User: What surface of the target does this binder cover? The target is a LysR family helix-turn-helix regulatory protein from Burkholderia, and the design is an 87-residue minibinder.

Target: MDKLTNMQVFSLVVETRSFTRTAELLDCSTAVISRAVSNLENHLKTRLLQRTTRKMSVTEAGERFYRACKQILECLDQAETEAGSAHTHARGRLRVQCCRELGVNFITNSLIDYHALHPDVAVDLRIGNSTTDLIQEDLDVSIVVATTLPDSANIVRPVGTCAMTLVASPAFLRRHPLTRPEGLGAHALVPIRFDTMPPNVGKADHVEISGNPRFVSDDVDALKTALLSGLGVGALPRHLVRADIASGSLVEILPEHRLSDLQIHLLYPSRRYLDAKVRTFNEFIRARLDEL

Starting binder: GLEFTLKFPIDNISKEKLIEAFFSVSNAKFEEFGVKKDYELQMKTEDGELIIKIEFDEDKNPDVTEEKLKKALEEIKKEVEDILKKQ

Predicted structure:
């Protein structure tokens, strides 16, 4: 096997932590996998994997070489994309990470629609706000809010905003009528950001109101459930609560006071040319966010 | 495309607060100058500064001149610095 094939095999062994699983993924024998790794170790005159009778682990040199392999193989993939038809036709596996703030249903439905438009693209979705190197995390694109941007070589593209709506259940409002912003802090399940406060508050253009809630979650669906149950007040993305407002199960409060929008960005690796699947997805999701 | 660089000192300010201020001001200012959302950013920290490289696609922003972009970026820099001085 050539050096590039051996590097691909080694990289997959590191990722799976298993010679057997790697052999299954590559449709070959474990002897082939073992030979590929041994060829690299002989060439480098160092051990990349530590083989005990019970477990395989990656050496410090192996971790460094793995990171280098990921970068080299990414450069090769990019060069092949530039030279071939993958530059113009979206195909392959698109690995997307999406922030929790947009909601799982929004991004899931968006990716289903994207796949329908590009049936040769398989889609992997991860929900989270990882602040890591996208190449090292094996991600093609990440959708994030501005406050979670990593200090990395990624390209940042602003793609839109997500309108926020302050809501509470009718049952909560019967117990705690809220006609002015001053009462929000005692009942806020999450920090509430206003663009402008009323004149009687005398604050700056942007004000955050928060409390010390007895229920805290980083999951917007959990927060919506808590609000529906009458536990307090909160600002949620408008698209997540639109149906609940229409049905009356949640009520928009203080509509005269504008909330700050979420600022949404795409992150993707700094590359000379984007793969067609990344380029078409970036265009697709920007249009979808504009429809919110 | 047209490329510009903005630098901000971070020696008494959280980097997160600086980045938040930058996007808040830049979103408003670019809309004021008619700049479409067809631009890209790279950010890094070096020698106590946040360095923001901004690249515009001239084909997707045909009504925006280099002079307008420079003016918008100068105003963005000033407004961000003014916000951060009020801490």
């Amino acid at each position: 096997m050539d050096k590039l094939t051996n590097m691909q095999v080694f990289s997959l062994v590191v990722e799976t932590r298993s010679f057997t699983r790697t052999a299954e993924l590559l449709d070959c024998s474990t002897a082939v996998i073992s030979r590929a790794v041994s060829n690299l170790e002989n060439h480098l005159k160092t051990r990349l994997l530590q083989r005990t009778t019970r477990k395989m682990s990656v050496t410090e040199a192996g971790e460094r070489f793995y990171r280098a392999c990921k970068q080299i193989l990414e450069c090769l993939d990019q060069a092949e994309t530039e030279a071939g038809s993958a530059h113009t036709h979206a195909r392959g596996r698109l690995r997307v990470q999406c922030c929790r703030e947009l909601g799982v249903n929004f991004i899931t439905n968006s990716l289903i629609d994207y796949h329908a438009l590009h049936p040769d693209v398989a889609v992997d979705l991860r929900i989270g706000n990882s602040t890591t190197d996208l190449i090292q995390e094996d991600l093609d694109v990440s959708i994030v809010v501005a406050t979670t941007l990593p200090d990395s070589a990624n390209i940042v593209r602003p793609v839109g905003t997500c309108a926020m709506t302050l809501v509470a259940s009718p049952a909560f409002l019967r117990r705690h009528p809220l006609t002015r912003p001053e009462g929000l802090g005692a009942h806020a399940l999450v920090p509430i950001r206003f663009d402008t406060m009323p004149p009687n508050v005398g604050k700056a253009d942007h004000v955050e109101i928060s409390g010390n809630p007895r229920f805290v979650s980083d999951d917007v669906d959990a927060l919506k459930t808590a609000l529906l149950s009458g536990l307090g007040v909160g600002a949620l993305p408008r698209h997540l609560v639109r149906a609940d407002i229409a049905s009356g199960s949640l009520v928009e409060i203080l509509p005269e006071h504008r909330l700050s929008d979420l600022q949404i960005h795409l992150l993707y690796p700094s590359r000379r040319y984007l793969d067609a699947k990344v380029r078409t997805f970036n265009e697709f999701i920007r249009a979808r966010l504009d429809e919110l | 495309g047209l490329e510009f660089t903005l630098k901000f000192p971070i020696d008494n300010i959280s980097k997160e607060k600086l980045i938040e201020a930058f996007f808040s001001v830049s979103n408003a200012k670019f809309e004021e100058f008619g700049v479409k959302k067809d631009y890209e950013l790279q950010m890094k920290t070096e020698d106590g500064e946040l360095i923001i490289k901004i690249e515009f696609d001239e084909d997707k922003n045909p009504d925006v001149t280099e002079e307008k972009l420079k003016k918008a970026l100068e105003e963005i820099k000033k407004e961000v610095e003014d916000i951060l001085k009020k801490q």

Advisor: It covers the target strand running from Ile155 to Pro158, along with nearby loops, strands and part of a helix. The binder's second strand pairs with that strand, and its first helix lies alongside. All structures and effects on binding here are a model's predictions, plausible but unmeasured.

User: What happens to binding in the variant with Ile19Gln and Met43Phe in the binder?

Advisor: It is predicted to go up. In the first helix, Ile19 only grazes target Leu149, whereas Gln19 hydrogen-bonds to its backbone. In the second strand, the loosely placed Met43 gives way to a ring that rests against target Leu149 and Val156. Either substitution could be responsible, and both enter the current lead.

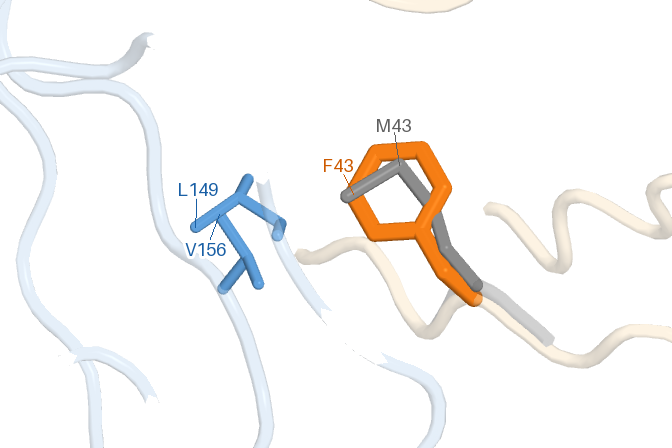
Met43Phe with target Leu149 and Val156, showing the old side chain in gray, the new one in orange and target residues in blue. Throughout, dashed lines are the polar contacts of just the one model drawn; a bond that most other predictions lack is treated as absent in the text.

User: Would you keep or drop a variant with Tyr39Leu and Phe43Asn?

Advisor: Drop it; predicted binding suffers badly. The binder's loop residue Tyr39 lies against target Pro158, which leucine hardly reaches. Asn43 hydrogen-bonds to target Asp151 but gives up the packing on Leu149 and Val156. Losing two hydrophobic contacts probably outweighs that bond and a new contact between binder Ile83 and target Lys203.

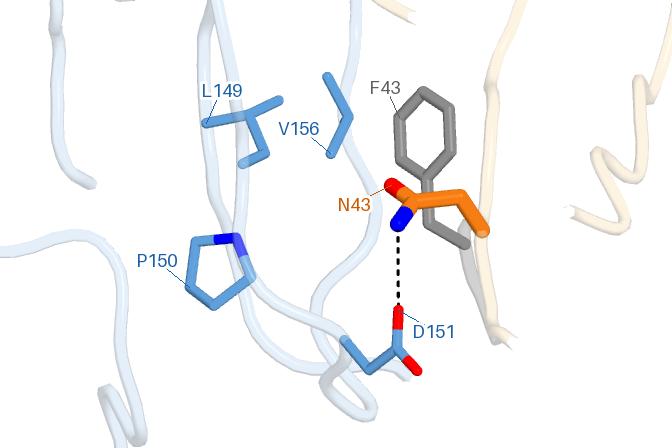
Phe43Asn with target Leu149, Pro150, Asp151 and Val156.

User: How would Asp38Ser with Asp82Glu change the interaction?

Advisor: It likely wouldn't, according to the model. Serine gives up the salt bridges from the binder's loop to target Arg157 and Arg286, while position 82, in the second helix, makes no lasting contact either way. Those bridges seem dispensable, perhaps because water competes for the charges. The current lead stands.

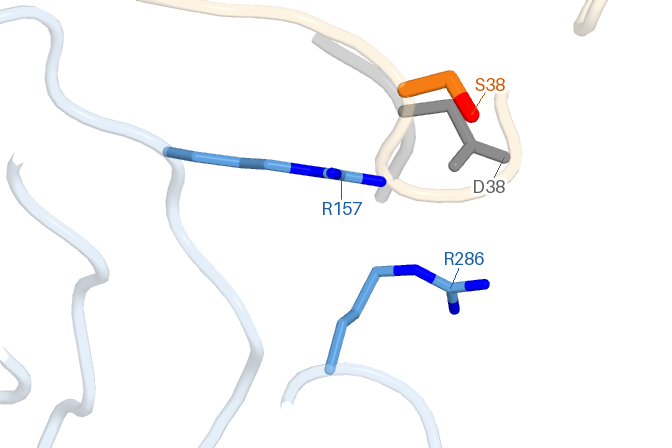
Asp38Ser with target Arg157 and Arg286.

User: Verdict on Ala28Arg with Lys86Met?

Advisor: Beneficial, by prediction, so both carry forward. Neither helix position holds a contact with the target before or after. Binder Glu40 gains packing against target Tyr268, but the contacts don't reveal how either substitution would help.

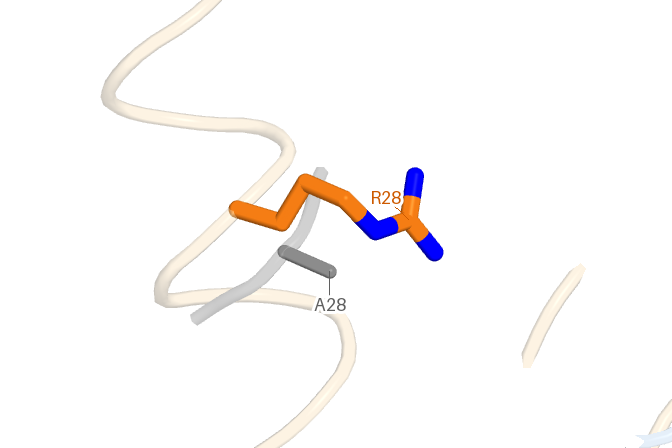
Ala28Arg, with no target residue near enough to be drawn.

User: Is Glu16Leu with Gln42Asn an improvement or a regression over the current lead?

Advisor: A predicted regression. In the first helix, Leu16 keeps glutamate's contact with target Thr148 and adds Thr147, and binder Glu20 gains a salt bridge to target Arg193. On the strand, however, Gln42 lies against target Ile155 and bonds to the backbone of Ala153. The shorter asparagine bonds to the backbone of target Ser152 and Asn154 instead, and the lost packing may be the cost.

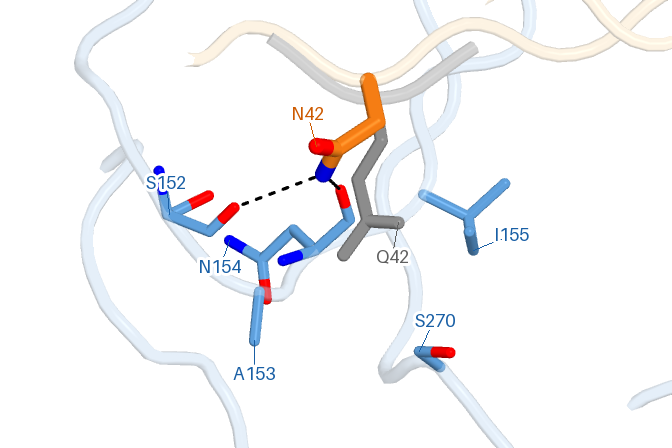
Gln42Asn with target Ser152, Ala153, Asn154 and Ile155.

User: Suppose Gln19Ser and Thr45Ser were present. Would this be a poorer binder?

Advisor: Yes, it is expected to be poorer. Ser19 appears too short to bond to the backbone of target Leu149, and it only brushes Thr148. On the strand, Ser45 loses threonine's hydrogen bonds to target Asp151. Binder Glu40 also stops packing against target Tyr268, so several losses could contribute.

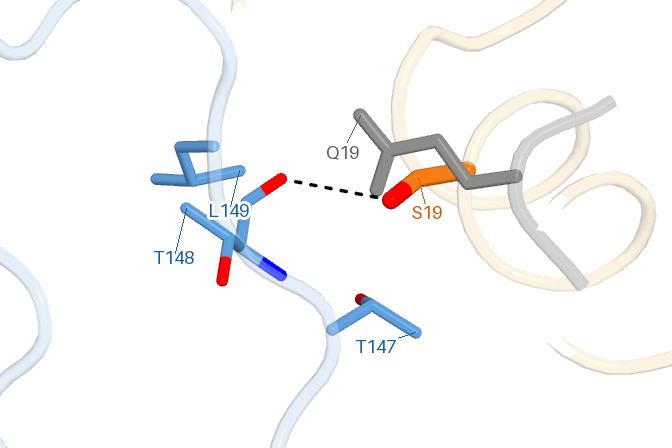
Gln19Ser with target Thr147, Thr148 and Leu149.

User: What happens to binding with Phe23Trp and Phe33Tyr?

Advisor: It is predicted to stay put. In the first helix, Phe23 rests on target His265. Tryptophan keeps that contact, spreads onto target Thr147, Val156 and Pro158, and bonds to the Thr147 backbone. Binder Leu41 loses its own packing on Pro158, possibly offsetting the gain. Position 33 stays out of the interface, and neither substitution is kept.

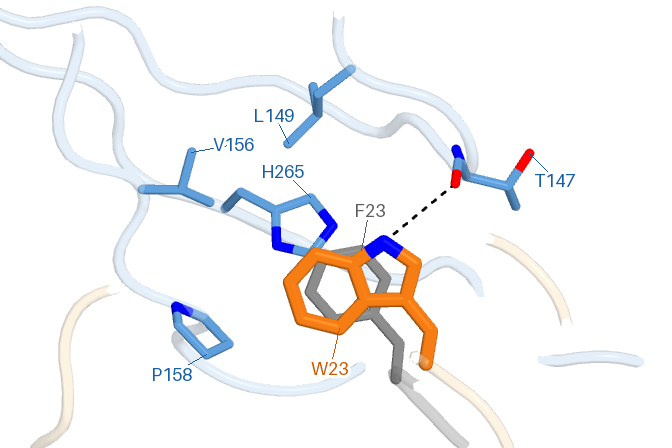
Phe23Trp with target Thr147, Val156, Pro158 and His265.

User: Keep or drop Lys15Ser with Tyr39Trp?

Advisor: Drop it; modelled binding suffers. Serine removes the salt bridge from the binder's first helix to target Asp151, while Trp39 covers target Pro158 as tyrosine does. The cause could be the small side chain at 15 or the bulkier ring at 39, and this pair cannot separate them.

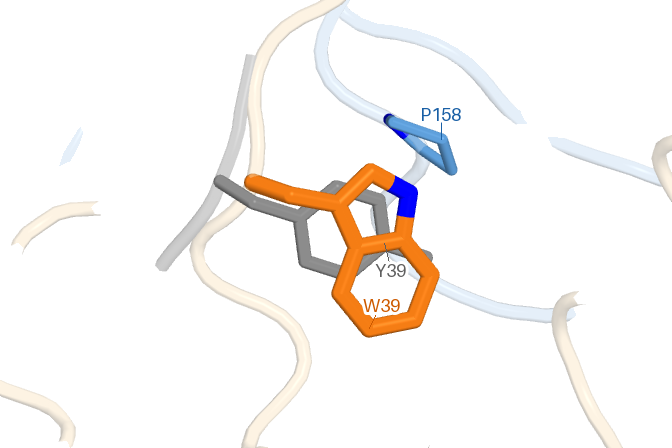
Tyr39Trp with target Pro158.

User: How would Glu16Arg with Gln42Asn change the interaction?

Advisor: It would be expected to weaken it. Arg16 retains little of glutamate's contact with target Thr148. Asn42 again shifts its hydrogen bonding and leaves target Ile155, although binder Leu41 gains packing on target Val156. Two setbacks sharing Asn42 make it a suspect, without isolating it.

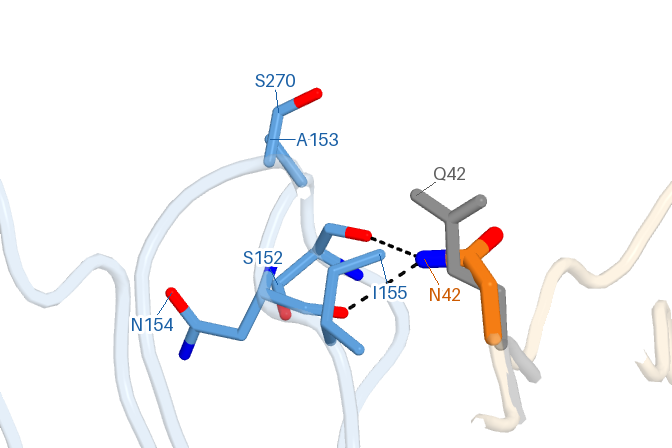
Gln42Asn with target Ser152 through Ile155, and Ser270.

User: Verdict on Gln19Arg with Asp38Gln?

Advisor: Strongly detrimental in the prediction. Arg19 lies against target Leu149 without glutamine's backbone bond, and Gln38 replaces the salt bridges with a hydrogen bond to target Arg157. The binder shifts position, and its Glu40 loses packing on target Tyr268. Since the Ser38 variant tolerates losing those bridges, Arg19 is the likelier culprit.

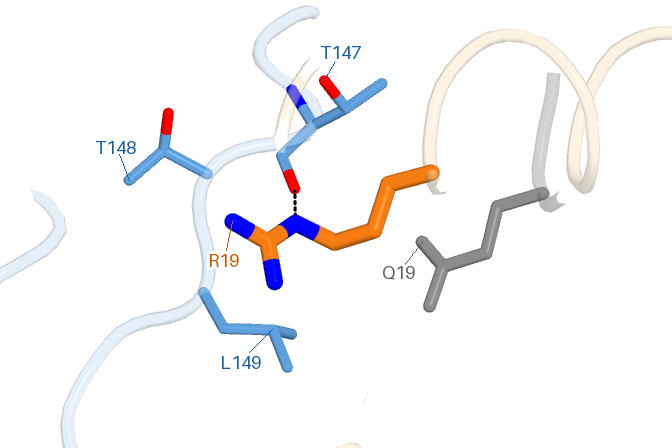
Gln19Arg with target Thr147, Thr148 and Leu149.

User: Is Glu16His with Glu40Leu an improvement or a regression?

Advisor: A large regression in computed binding. His16 stays against target Thr148 and adds a hydrogen bond to Thr147. On the strand, Leu40 keeps target Ile155 and reaches Arg157, but loses glutamate's packing and hydrogen bond with Tyr268. A leucine side chain cannot accept a bond from a tyrosine hydroxyl, which plausibly explains the drop.

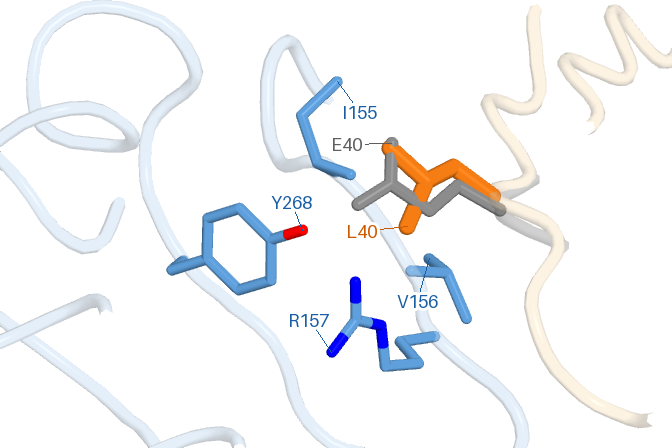
Glu40Leu, with the old binder laid onto the new pose, beside target Ile155, Val156, Arg157 and Tyr268.

User: Suppose Gln19Thr and Lys37Pro were present. Would binding be poorer?

Advisor: Yes, poorer as modelled. Thr19 merely skims the target loop from Thr147 to Leu149, losing the backbone bond. Pro37 gives up lysine's contact with target Gly160 and may constrain the binder's loop. Like the Ser19 variant, this suggests that polarity without glutamine's reach is insufficient.

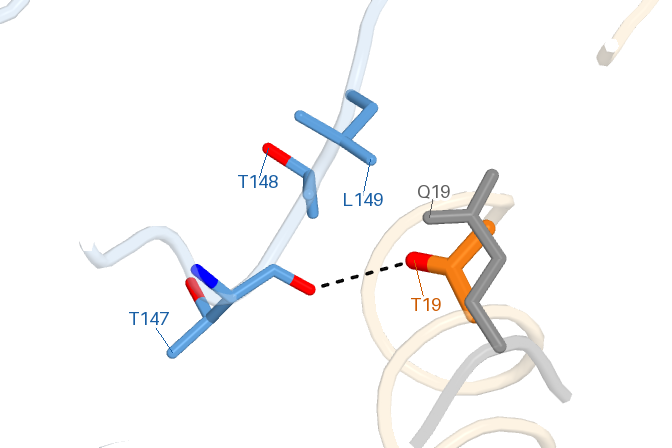
Gln19Thr with target Thr147, Thr148 and Leu149.

User: What happens to binding with Lys37Ile and Glu55Asp?

Advisor: It is predicted to rise, making this the current lead. Ile37 leaves target Gly160 and just grazes Arg286. In the third strand, Asp55 forms a salt bridge with target Arg271, where Glu55 has no stable contact. Binder Lys36 also pairs with target Asp290, though it sits near the positive Arg286, and binder Gln42 loses its bond to target Ala153. The new charge pairs may explain the gain, but neither substitution can take sole credit.

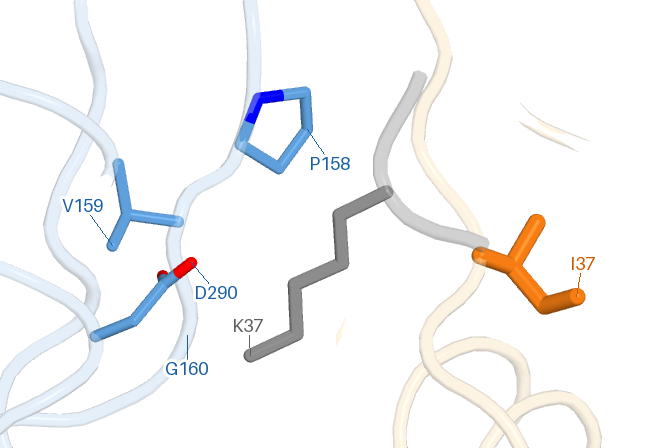
Lys37Ile with target Pro158, Val159, Gly160 and Asp290.

User: Would you keep or drop Lys15Met with Gln87Asn?

Advisor: Either way; predicted binding doesn't shift. Met15 loses the salt bridge to target Asp151 and lightly touches Thr148, while the binder's terminal residue stays unengaged. Elsewhere, the first helix loses packing on target Thr147 and Thr148, as binder Lys36 and Glu40 gain some on target arginines. The Lys15 bridge therefore looks nonessential. The current lead is unchanged.

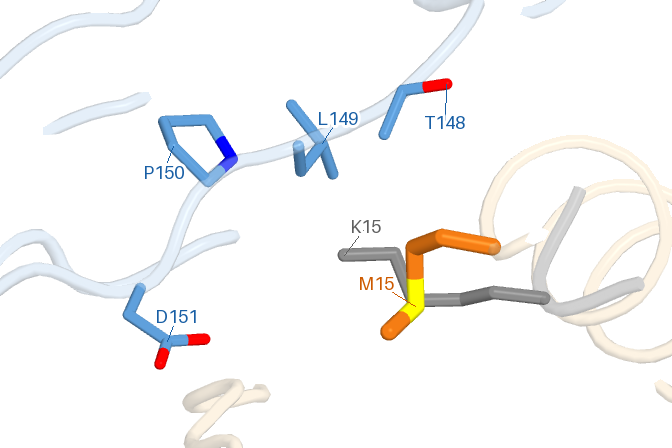
Lys15Met with target Thr148, Leu149, Pro150 and Asp151.

User: How would Phe23Trp with Phe43Ile change the interaction?

Advisor: The model suggests it wouldn't. Trp23 adds target Pro158 to the His265 contact, and Ile43 keeps target Leu149 but releases Val156. Binder Leu41 switches from Pro158 to Val156, so these hydrophobic side chains seem to share out the same surface differently. Neither substitution carries forward.

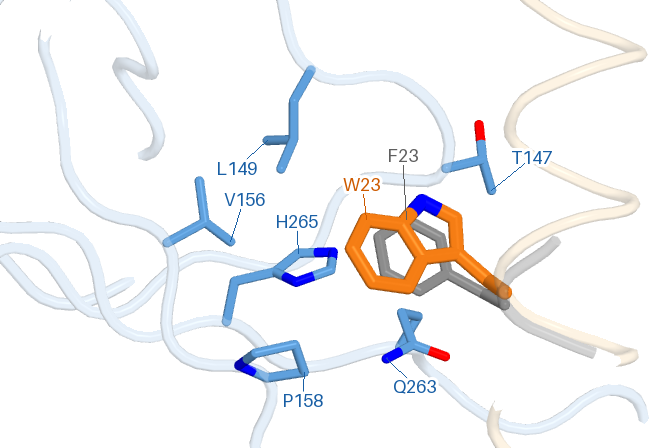
Phe23Trp with target Leu149, Val156, Pro158 and His265.

User: Which design is best overall?

Advisor: The one carrying Ile19Gln, Ala28Arg, Lys37Ile, Met43Phe, Glu55Asp and Lys86Met. It is predicted to bind far better than the starting design, with a confidently modelled interface.

Final binder: GLEFTLKFPIDNISKEKLQEAFFSVSNRKFEEFGVKIDYELQFKTEDGELIIKIDFDEDKNPDVTEEKLKKALEEIKKEVEDILKMQ

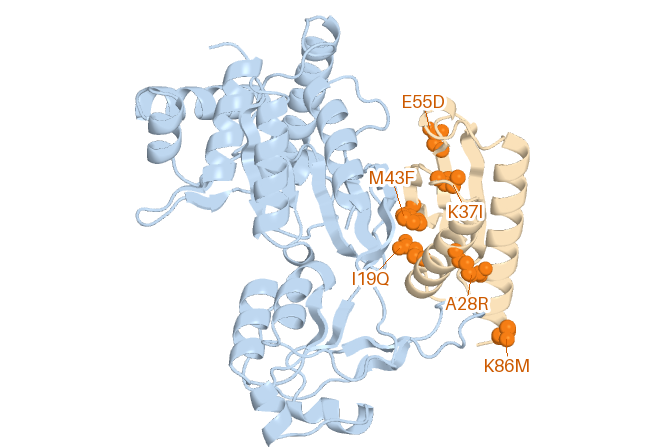
The final complex, with the target in pale blue, the binder in pale orange and side chains that differ from the start as orange spheres.

User: What does this target want from a binder?

Advisor: The predictions favor a strand paired through the backbone of binder Leu41 with target Val156, flanked by hydrophobic packing. That means phenylalanine or perhaps isoleucine at 43 against target Leu149, tyrosine at 39 on target Pro158, and an aromatic ring at 23 on target His265.

They also favor polar side chains of suitable reach: Gln19 for the target's Leu149 backbone, Glu40 for its Tyr268, Gln42 along its Ile155 and Thr45 for its Asp151. Pairing binder Asp55 with target Arg271 may help, whereas the salt bridges from binder positions 15 and 38 appear optional.

Because the substitutions come in pairs, these assignments are inferences. With that caution, the predictions favor keeping Gln19 and Tyr39, and avoiding shorter side chains at 42 and 45, leucine at 40 and a small polar residue at 43.